Designing a minibinder against a DUF433 protein

The surface covered by the binder combined hydrophobic patches, mostly on helices, with many arginines and lysines. It belonged to a DUF433 domain-containing protein from Chloroflexota, and the starting binder had 88 residues and three helices.

Target sequence: MLSFKTPTLPLKTDSKGTIRVGGTRVRLDTVVYAFNQGYTAEEILSQFPALELADIYGVISYYLNNREAVDGYIRQQEKEAAQIKEQLESRPGYQAFRQRLHNMKTKRN

Starting binder: MSKKLSKEELKKKFKESSNPYDEFADEVMDAMLDDKEELIDEILELLDEDKEFLAEIIKELEDLVKEDHGGEDMEDIVKRLKKAIRSN

The predicted pose of the binder on its target:
């Protein structure tokens, strides 16, 4: 017998208010943006293989039913990111630290 | 009209919309897996460069621990960084 239940949304909000998909670090923003650019769920999975296909479809379905709320969330996230970027780029240690992290990448052998 | 971004264009868009601390989190986790001791040394250089930024970095790493990213190695990094700050 097939039983119908409301599925659990594959979304979790972290301590900073960022919404991520399926227990991964992939953001809701990423999936929505790719969807709006015309990518299929399968193409999104190929680009973000940590995701599960069912979760991608779940996010798309949620977005299609909640466009205004999700678009508002994404615009706020973009504003906050730009603000933080401006603050960090003015700091004396930021650029040096980013360069040192980048330089740490170990080459084989 | 449906128009797909190239792989490079999609990557650039994600970078433009990403929180810089979120980018740091991914970079720090990669660096930890590569060489944990070198990572700690590089972060501690901020003691002489920008102590306030170092404190912000430690807070970001604490959030990673809270969210169960990086395991015991990340917990150890946070403990060692906090100890170094209290000594200075």
């Amino acid at each position: 017998m097939l039983s119908f239940k409301t599925p659990t949304l594959p979304l979790k909000t972290d301590s900073k208010g960022t919404i991520r998909v399926g227990g991964t670090r992939v953001r809701l923003d990423t999936v929505v943006y790719a969807f709006n650019q015309g990518y299929t769920a399968e193409e999104i999975l190929s680009q973000f293989p940590a995701l599960e296909l069912a979760d991608i479809y779940g996010v798309i379905s949620y977005y299609l039913n909640n466009r205004e709320a999700v678009d508002g969330y994404i615009r706020q996230q973009e504003k906050e990111a730009a603000q933080i970027k401006e603050q960090l780029e003015s700091r004396p240690g930021y650029q040096a630290f980013r360069q040192r992290l980048h330089n740490m990448k170990t080459k084989r052998n | 009209m449906s128009k797909k971004l190239s792989k490079e264009e999609l990557k650039k868009k994600f970078k433009e919309s990403s929180n810089p601390y979120d980018e740091f989190a991914d970079e720090v986790m990669d660096a930890m897996l590569d060489d944990k001791e070198e990572l700690i040394d590089e972060i501690l250089e901020l003691l002489d460069e920008d102590k306030e930024f170092l404190a912000e970095i430690i807070k970001e790493l604490e959030d990673l621990v809270k969210e169960d990213h990086g395991g015991e190695d990340m917990e150890d990094i946070v403990k060692r960084l906090k100890k170094a700050i209290r000594s200075n």

All structures were modeled, so every effect on binding is a prediction rather than a measurement. Each trial mutated the best binder so far, the template, and was compared with it.

Trial 1. The p.Glu45Gln mutation neutralized a helix 2 glutamate that formed a salt bridge with the target's Arg100. As a result, predicted affinity was neither gained nor lost, and the template stayed. Glutamine still packed against Arg100 and hydrogen-bonded to it, suggesting that a neutral polar partner sufficed.

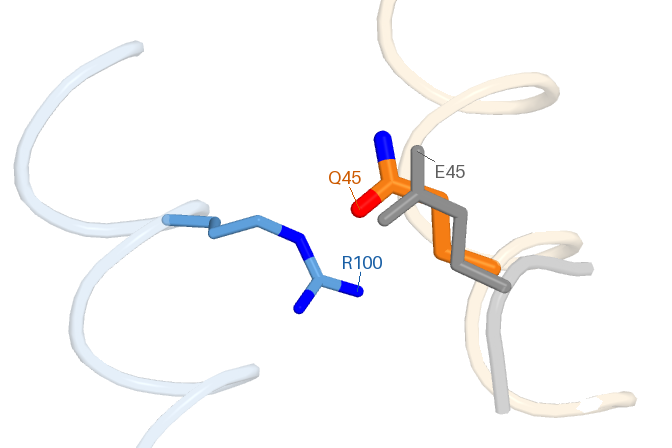
The p.Glu45Gln site by the target's Arg100, with the old side chain gray, the new orange and target residues blue. These views use one predicted model apiece and draw its polar contacts as dashes; only those that persist from model to model count as bonds in the text.

Trial 2. In helix 2, p.Tyr21Ile replaced a ring lying against the target's Ile84 and Leu88, while p.Glu45Asp shortened the partner of its Arg100. This form was predicted to grip less tightly and was dropped. No reliable pose emerged, so lost aromatic packing and shorter reach both remained possible causes.

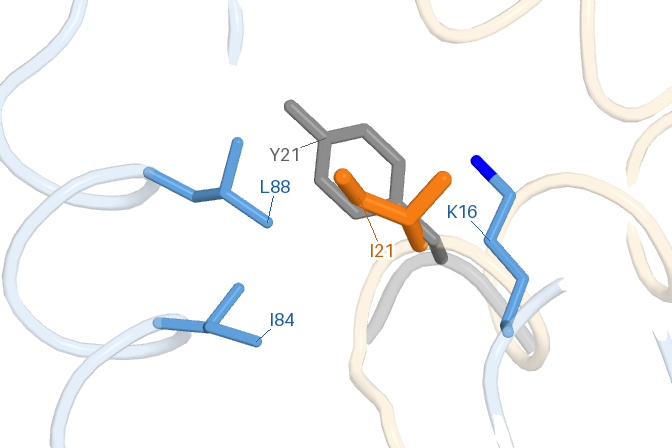
The p.Tyr21Ile site with the target's Lys16, Ile84 and Leu88.

Trial 3. The p.Ala31Leu mutation enlarged a helix 2 residue that touched the target's Met104. In models of the complex, the variant bound far more favorably and became the template. Leucine reached the target's Met104, Lys105 and Arg108, probably burying methionine surface and the hydrocarbon stems of the basic residues that alanine left exposed.

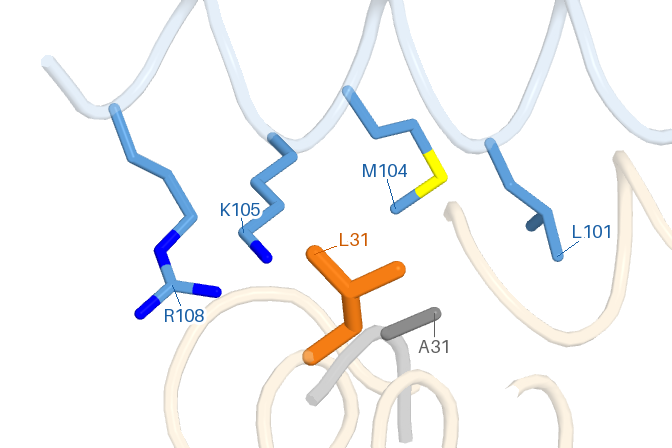
The p.Ala31Leu site with the target's Leu101, Met104, Lys105 and Arg108.

Trial 4. Here p.Asp30Glu lengthened a helix 2 residue grazing the target's Arg108, and p.Glu67Val replaced a helix 3 residue hydrogen-bonded to its Ser15 but near its like-charged Asp14. Predicted affinity was essentially unchanged, as was the template. Glu30 paired with the target's Lys105, while Val67 made no lasting contact. A new bridge and relieved repulsion may have offset the lost hydrogen bonds.

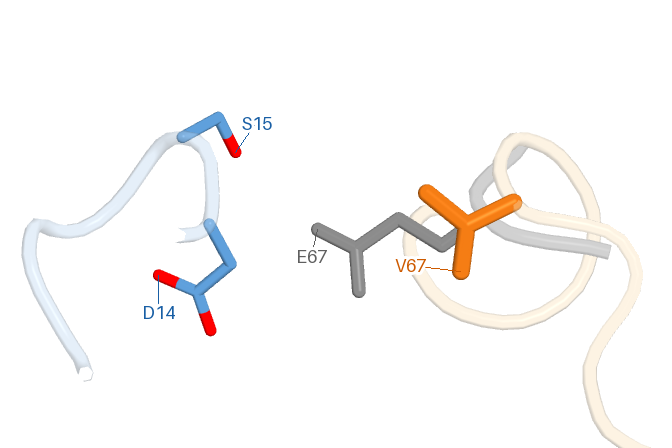
The p.Glu67Val site with the target's Asp14 and Ser15.

Trial 5. In helix 2, p.Phe24Leu altered a contact with the target's Phe97 and Leu101, and p.Leu31Tyr one with its Met104, Lys105 and Arg108. This form was predicted to grip about as tightly and was not adopted. Leu24 met the target's Tyr94, Phe97 and Arg98; Tyr31 packed against its Leu101, Met104 and Lys105 and hydrogen-bonded to the Leu101 backbone. Apparently the pair covered this patch comparably well.

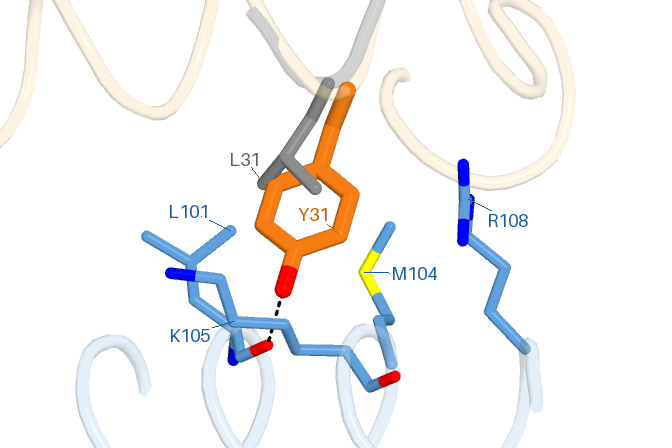
The p.Leu31Tyr site with the target's Leu101, Met104, Lys105 and Arg108.

Trial 6. In helix 1, p.Phe14Leu replaced a ring against the target's Arg27, Thr30 and Tyr33; in helix 2, p.Glu42Ala removed a side chain bridging to its Arg100 and touching its Met104. The modeled variant bound more favorably and became the template. Leu14 nestled against the target's Thr30, Tyr33 and Phe48, with a backbone hydrogen bond to its Arg27. Ala42 kept a backbone bond to Arg100, which now paired with the binder's Glu45. Leucine may have fitted better while Glu45 covered for the missing acid, but neither mutation was tested alone.

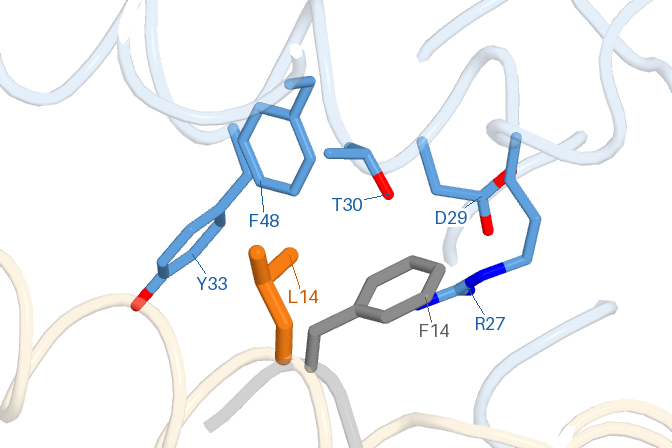
The p.Phe14Leu site with the target's Arg27, Thr30, Tyr33 and Phe48.

Trial 7. Early in helix 2, p.Pro20Lys changed a residue against the target's Ile84, Lys85 and Leu88, and p.Asp22Ser removed the acid bridging its Arg20 and Arg25. Much predicted affinity was lost, and the pair was discarded. The binder found no dependable pose, plausibly because it gained positive charge and shed negative charge beside a basic surface.

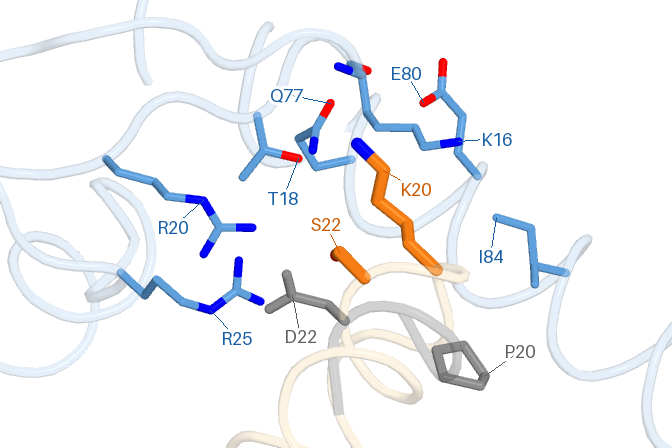
The p.Pro20Lys and p.Asp22Ser variant laid onto the earlier pose, near the target's Lys16, Arg20, Arg25 and Ile84.

Trial 8. In helix 2, p.Glu23Val replaced a residue with no stable contact, and p.Leu46Glu one resting on the target's Gly93 and Phe97. This form was predicted to grip more tightly and became the template. Val23 only brushed the target's Arg98, whereas Glu46 lay along its Ala96 and Phe97 and bridged to its Arg100. Glutamate seemed to suit this border between nonpolar and basic surface, although valine may have contributed.

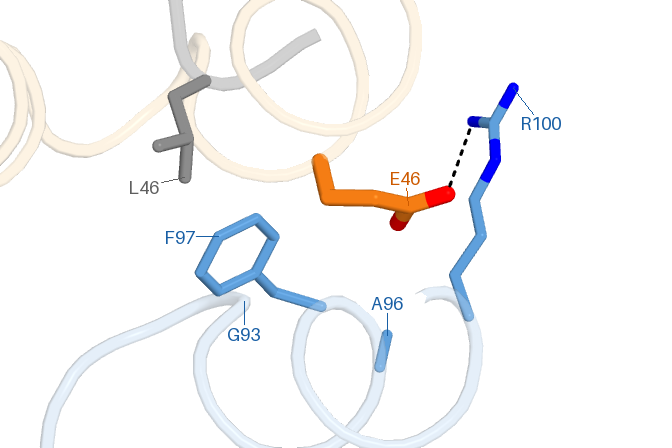
The p.Leu46Glu site, old binder laid onto the new pose, with the target's Gly93, Ala96, Phe97 and Arg100.

Trial 9. The p.Ser17Lys mutation lengthened a helix 1 residue skirting the target's Arg27, Tyr33, Glu78 and Ala81, while p.His69Leu changed a loop residue against its Arg25. The modeled variant bound about as favorably, and the template stood. Lys17 packed against the target's Tyr33 and bridged to its Glu78, but Leu69 scarcely reached Arg25, so the effects may have canceled.

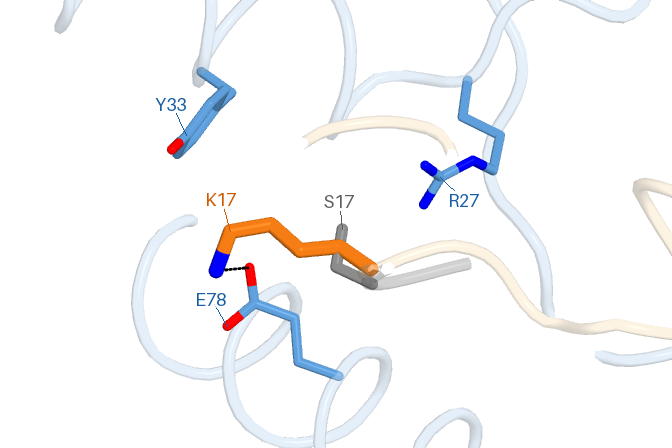
The p.Ser17Lys site with the target's Arg27, Tyr33 and Glu78.

Trial 10. Next, p.Lys3Tyr changed a loop residue grazing the target's Gln37, and p.Glu60Asp shortened the helix 3 partner of its Lys16. Predicted affinity fell sharply, and neither was kept. Both contacts persisted, although the binder's Asp34 lost its bridge to the target's Arg108. The local contacts did not explain so large a fall.

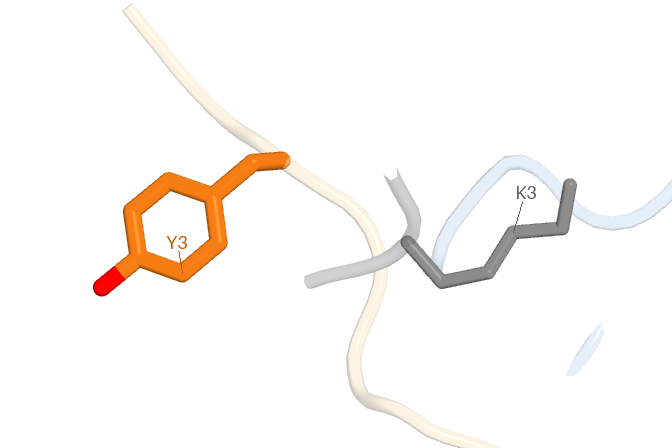
The p.Lys3Tyr site, old binder laid onto the new pose, with no target residue close enough to draw.

Trial 11. In helix 3, p.Asp63Ile removed an acid paired with the target's Lys16, and p.Glu67Asp shortened one barely reaching its Ser15. This form was predicted to grip less tightly and was set aside. Ile63 merely packed against Lys16, and Asp67 hydrogen-bonded to Ser15 but approached the target's Asp14. The lost bridge, charge repulsion or both could have been responsible.

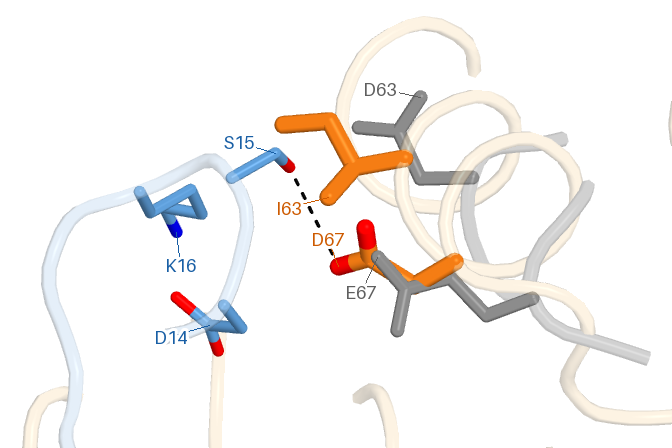
The p.Glu67Asp and p.Asp63Ile sites with the target's Asp14, Ser15 and Lys16.

Trial 12. The p.Ala55Lys mutation altered a helix 3 position with no steady target contact. The modeled variant bound far less favorably and was dropped. Lysine found no partner either, but the pose shifted: the binder's Asp30 and Asp34 lost the target's Arg108, and its Leu31 left the target's Leu101. The effect was presumably indirect, perhaps through added positive charge or disturbed helix packing.

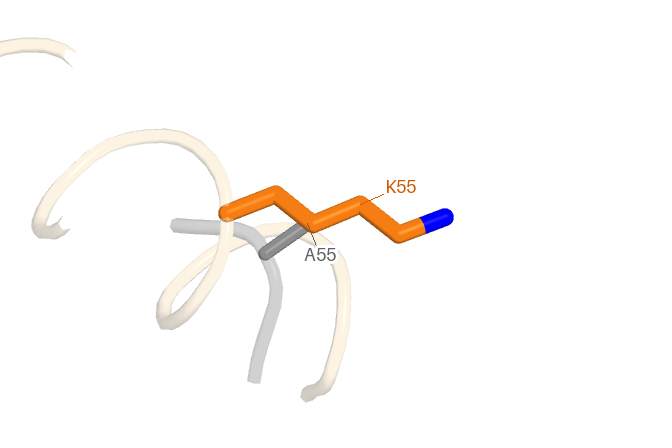
The p.Ala55Lys site, old binder laid onto the new pose, with no target residue near enough to show.

Trial 13. In helix 2, p.Asp22Pro replaced the partner of the target's Arg20 and Arg25, and p.Ala25Lys a residue just touching that same Arg25. Predicted affinity dropped steeply, so the template stayed. No trustworthy pose remained. As in trial 7, an acid had gone and a lysine had arrived near arginines; proline may also have strained the helix.

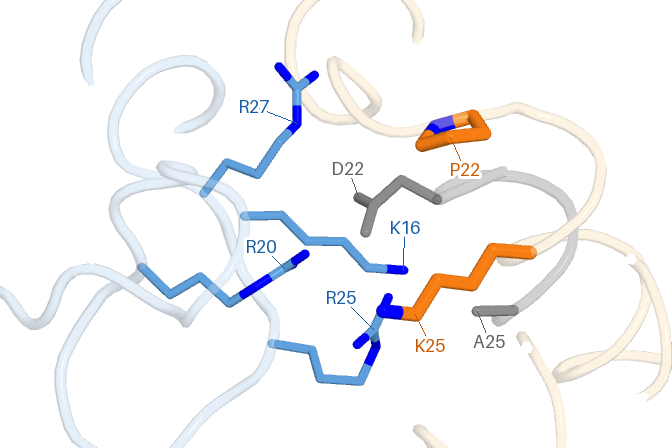
The p.Asp22Pro and p.Ala25Lys variant laid onto the earlier pose, with the target's Lys16, Arg20, Arg25 and Arg27.

Trial 14. Here p.Lys3Ser shortened the loop residue near the target's Gln37, and p.Phe24Trp enlarged the ring against its Phe97 and Leu101. This form was predicted to grip far less tightly and was discarded. Ser3 still grazed Gln37, while Trp24 kept Phe97 but traded Leu101 for the target's Arg98. Since leucine had also left Leu101 in trial 5 without a net penalty, bulk was a likelier problem, though the binder's Lys3 had also been replaced in trial 10.

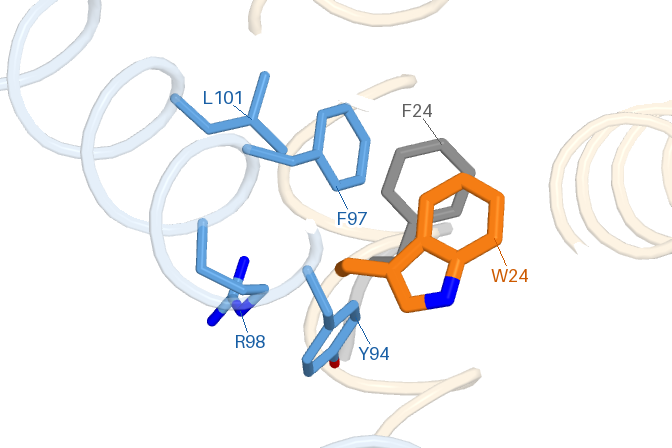
The p.Phe24Trp site with the target's Tyr94, Phe97, Arg98 and Leu101.

Trial 15. In helix 1, p.Leu10Met changed a residue against the target's Tyr33, Ala34 and Tyr39; in helix 2, p.Glu38Ile changed one against its Met104. The modeled variant bound less favorably and was not retained. Met10 additionally reached the target's Gln47 and Phe48, and Ile38 kept Met104, but the binder's Leu31 lost the target's Leu101. That slippage or the missing negative charge may have outweighed the wider packing.

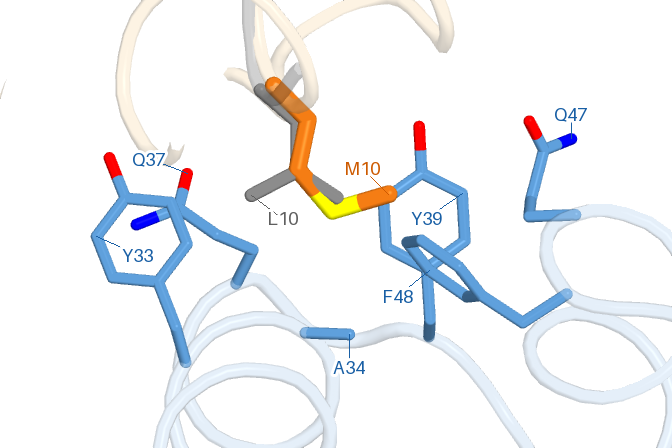
The p.Leu10Met site with the target's Tyr33, Ala34, Tyr39, Gln47 and Phe48.

Trial 16. The p.Ala25Ile mutation enlarged the helix 2 residue that brushed the target's Arg25. As a result, predicted affinity was lost, and alanine stayed. Isoleucine did pack against the arginine, so contacts alone offered no explanation; a branched side chain may have suited the helix poorly or crowded this charged site.

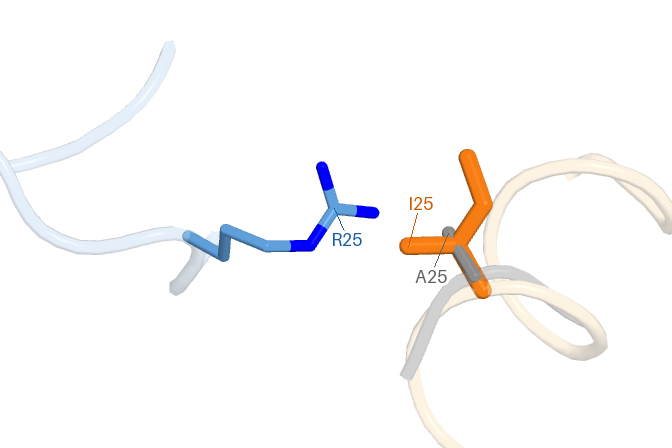
The p.Ala25Ile site beside the target's Arg25.

Trial 17. In helix 2, p.Glu27Asp shortened the partner of the target's Arg98; in helix 3, p.Phe53Glu replaced a ring against its Leu88, Arg91 and Tyr94. This form was predicted to grip far less tightly and was dropped. Asp27 bridged to the target's Arg98 and Lys105, and Glu53 to its Arg91, but the ring's packing vanished. Salt bridges probably could not replace that hydrophobic burial, though the mutations were not separated.

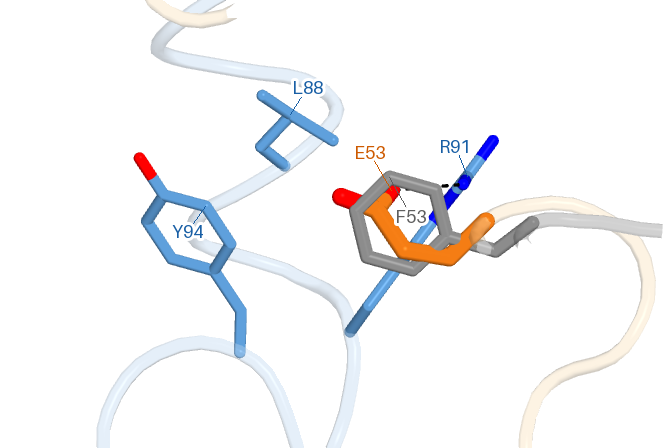
The p.Phe53Glu site with the target's Leu88, Arg91 and Tyr94.

The best design was the template from trial 8, carrying p.Phe14Leu, p.Glu23Val, p.Ala31Leu, p.Glu42Ala and p.Leu46Glu. It was predicted to bind far better than the starting binder, with a confidently modeled interface.

Final binder: MSKKLSKEELKKKLKESSNPYDVFADEVMDLMLDDKEELIDAILEELDEDKEFLAEIIKELEDLVKEDHGGEDMEDIVKRLKKAIRSN

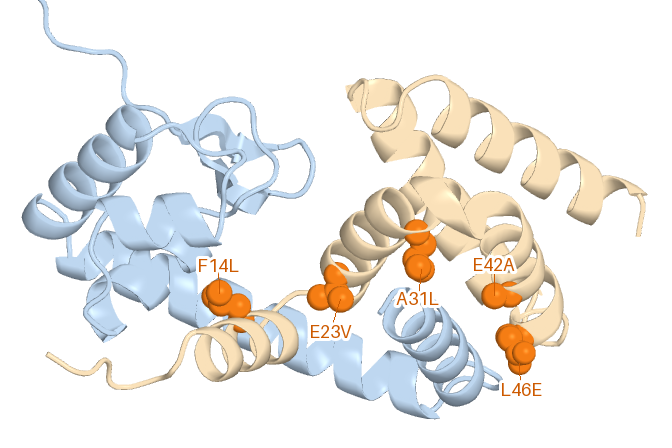
The final complex, target pale blue and binder pale orange, with side chains that differ from the start as orange spheres.

The predictions favored hydrophobic anchors flanked by acids. The clearest gain came from binder Leu31, ultimately against the target's Leu101, Met104 and Lys105. Binder Leu10 and Leu14 covered the patch around the target's Tyr33, while binder Pro20, Tyr21, Phe24 and Phe53 covered the target's surface from Ile84 to Leu101. Among the binder's acids, Asp22 paired with the target's Arg20 and Arg25, Glu27 with its Arg98, Asp30 and Asp34 with its Arg108, Glu45 and Glu46 with its Arg100, and Glu60 and Asp63 with its Lys16.

The models argued against isoleucine at binder position 25 and lysine at 55. Less certainly, since the mutations came in pairs, they disfavored replacing Lys3 or Asp22, removing the rings at 21 or 53, or placing tryptophan at 24. Extra contacts alone did not ensure better predicted binding; what this target appeared to want was well-fitted nonpolar side chains on its hydrophobic patches and acids within reach of its basic residues.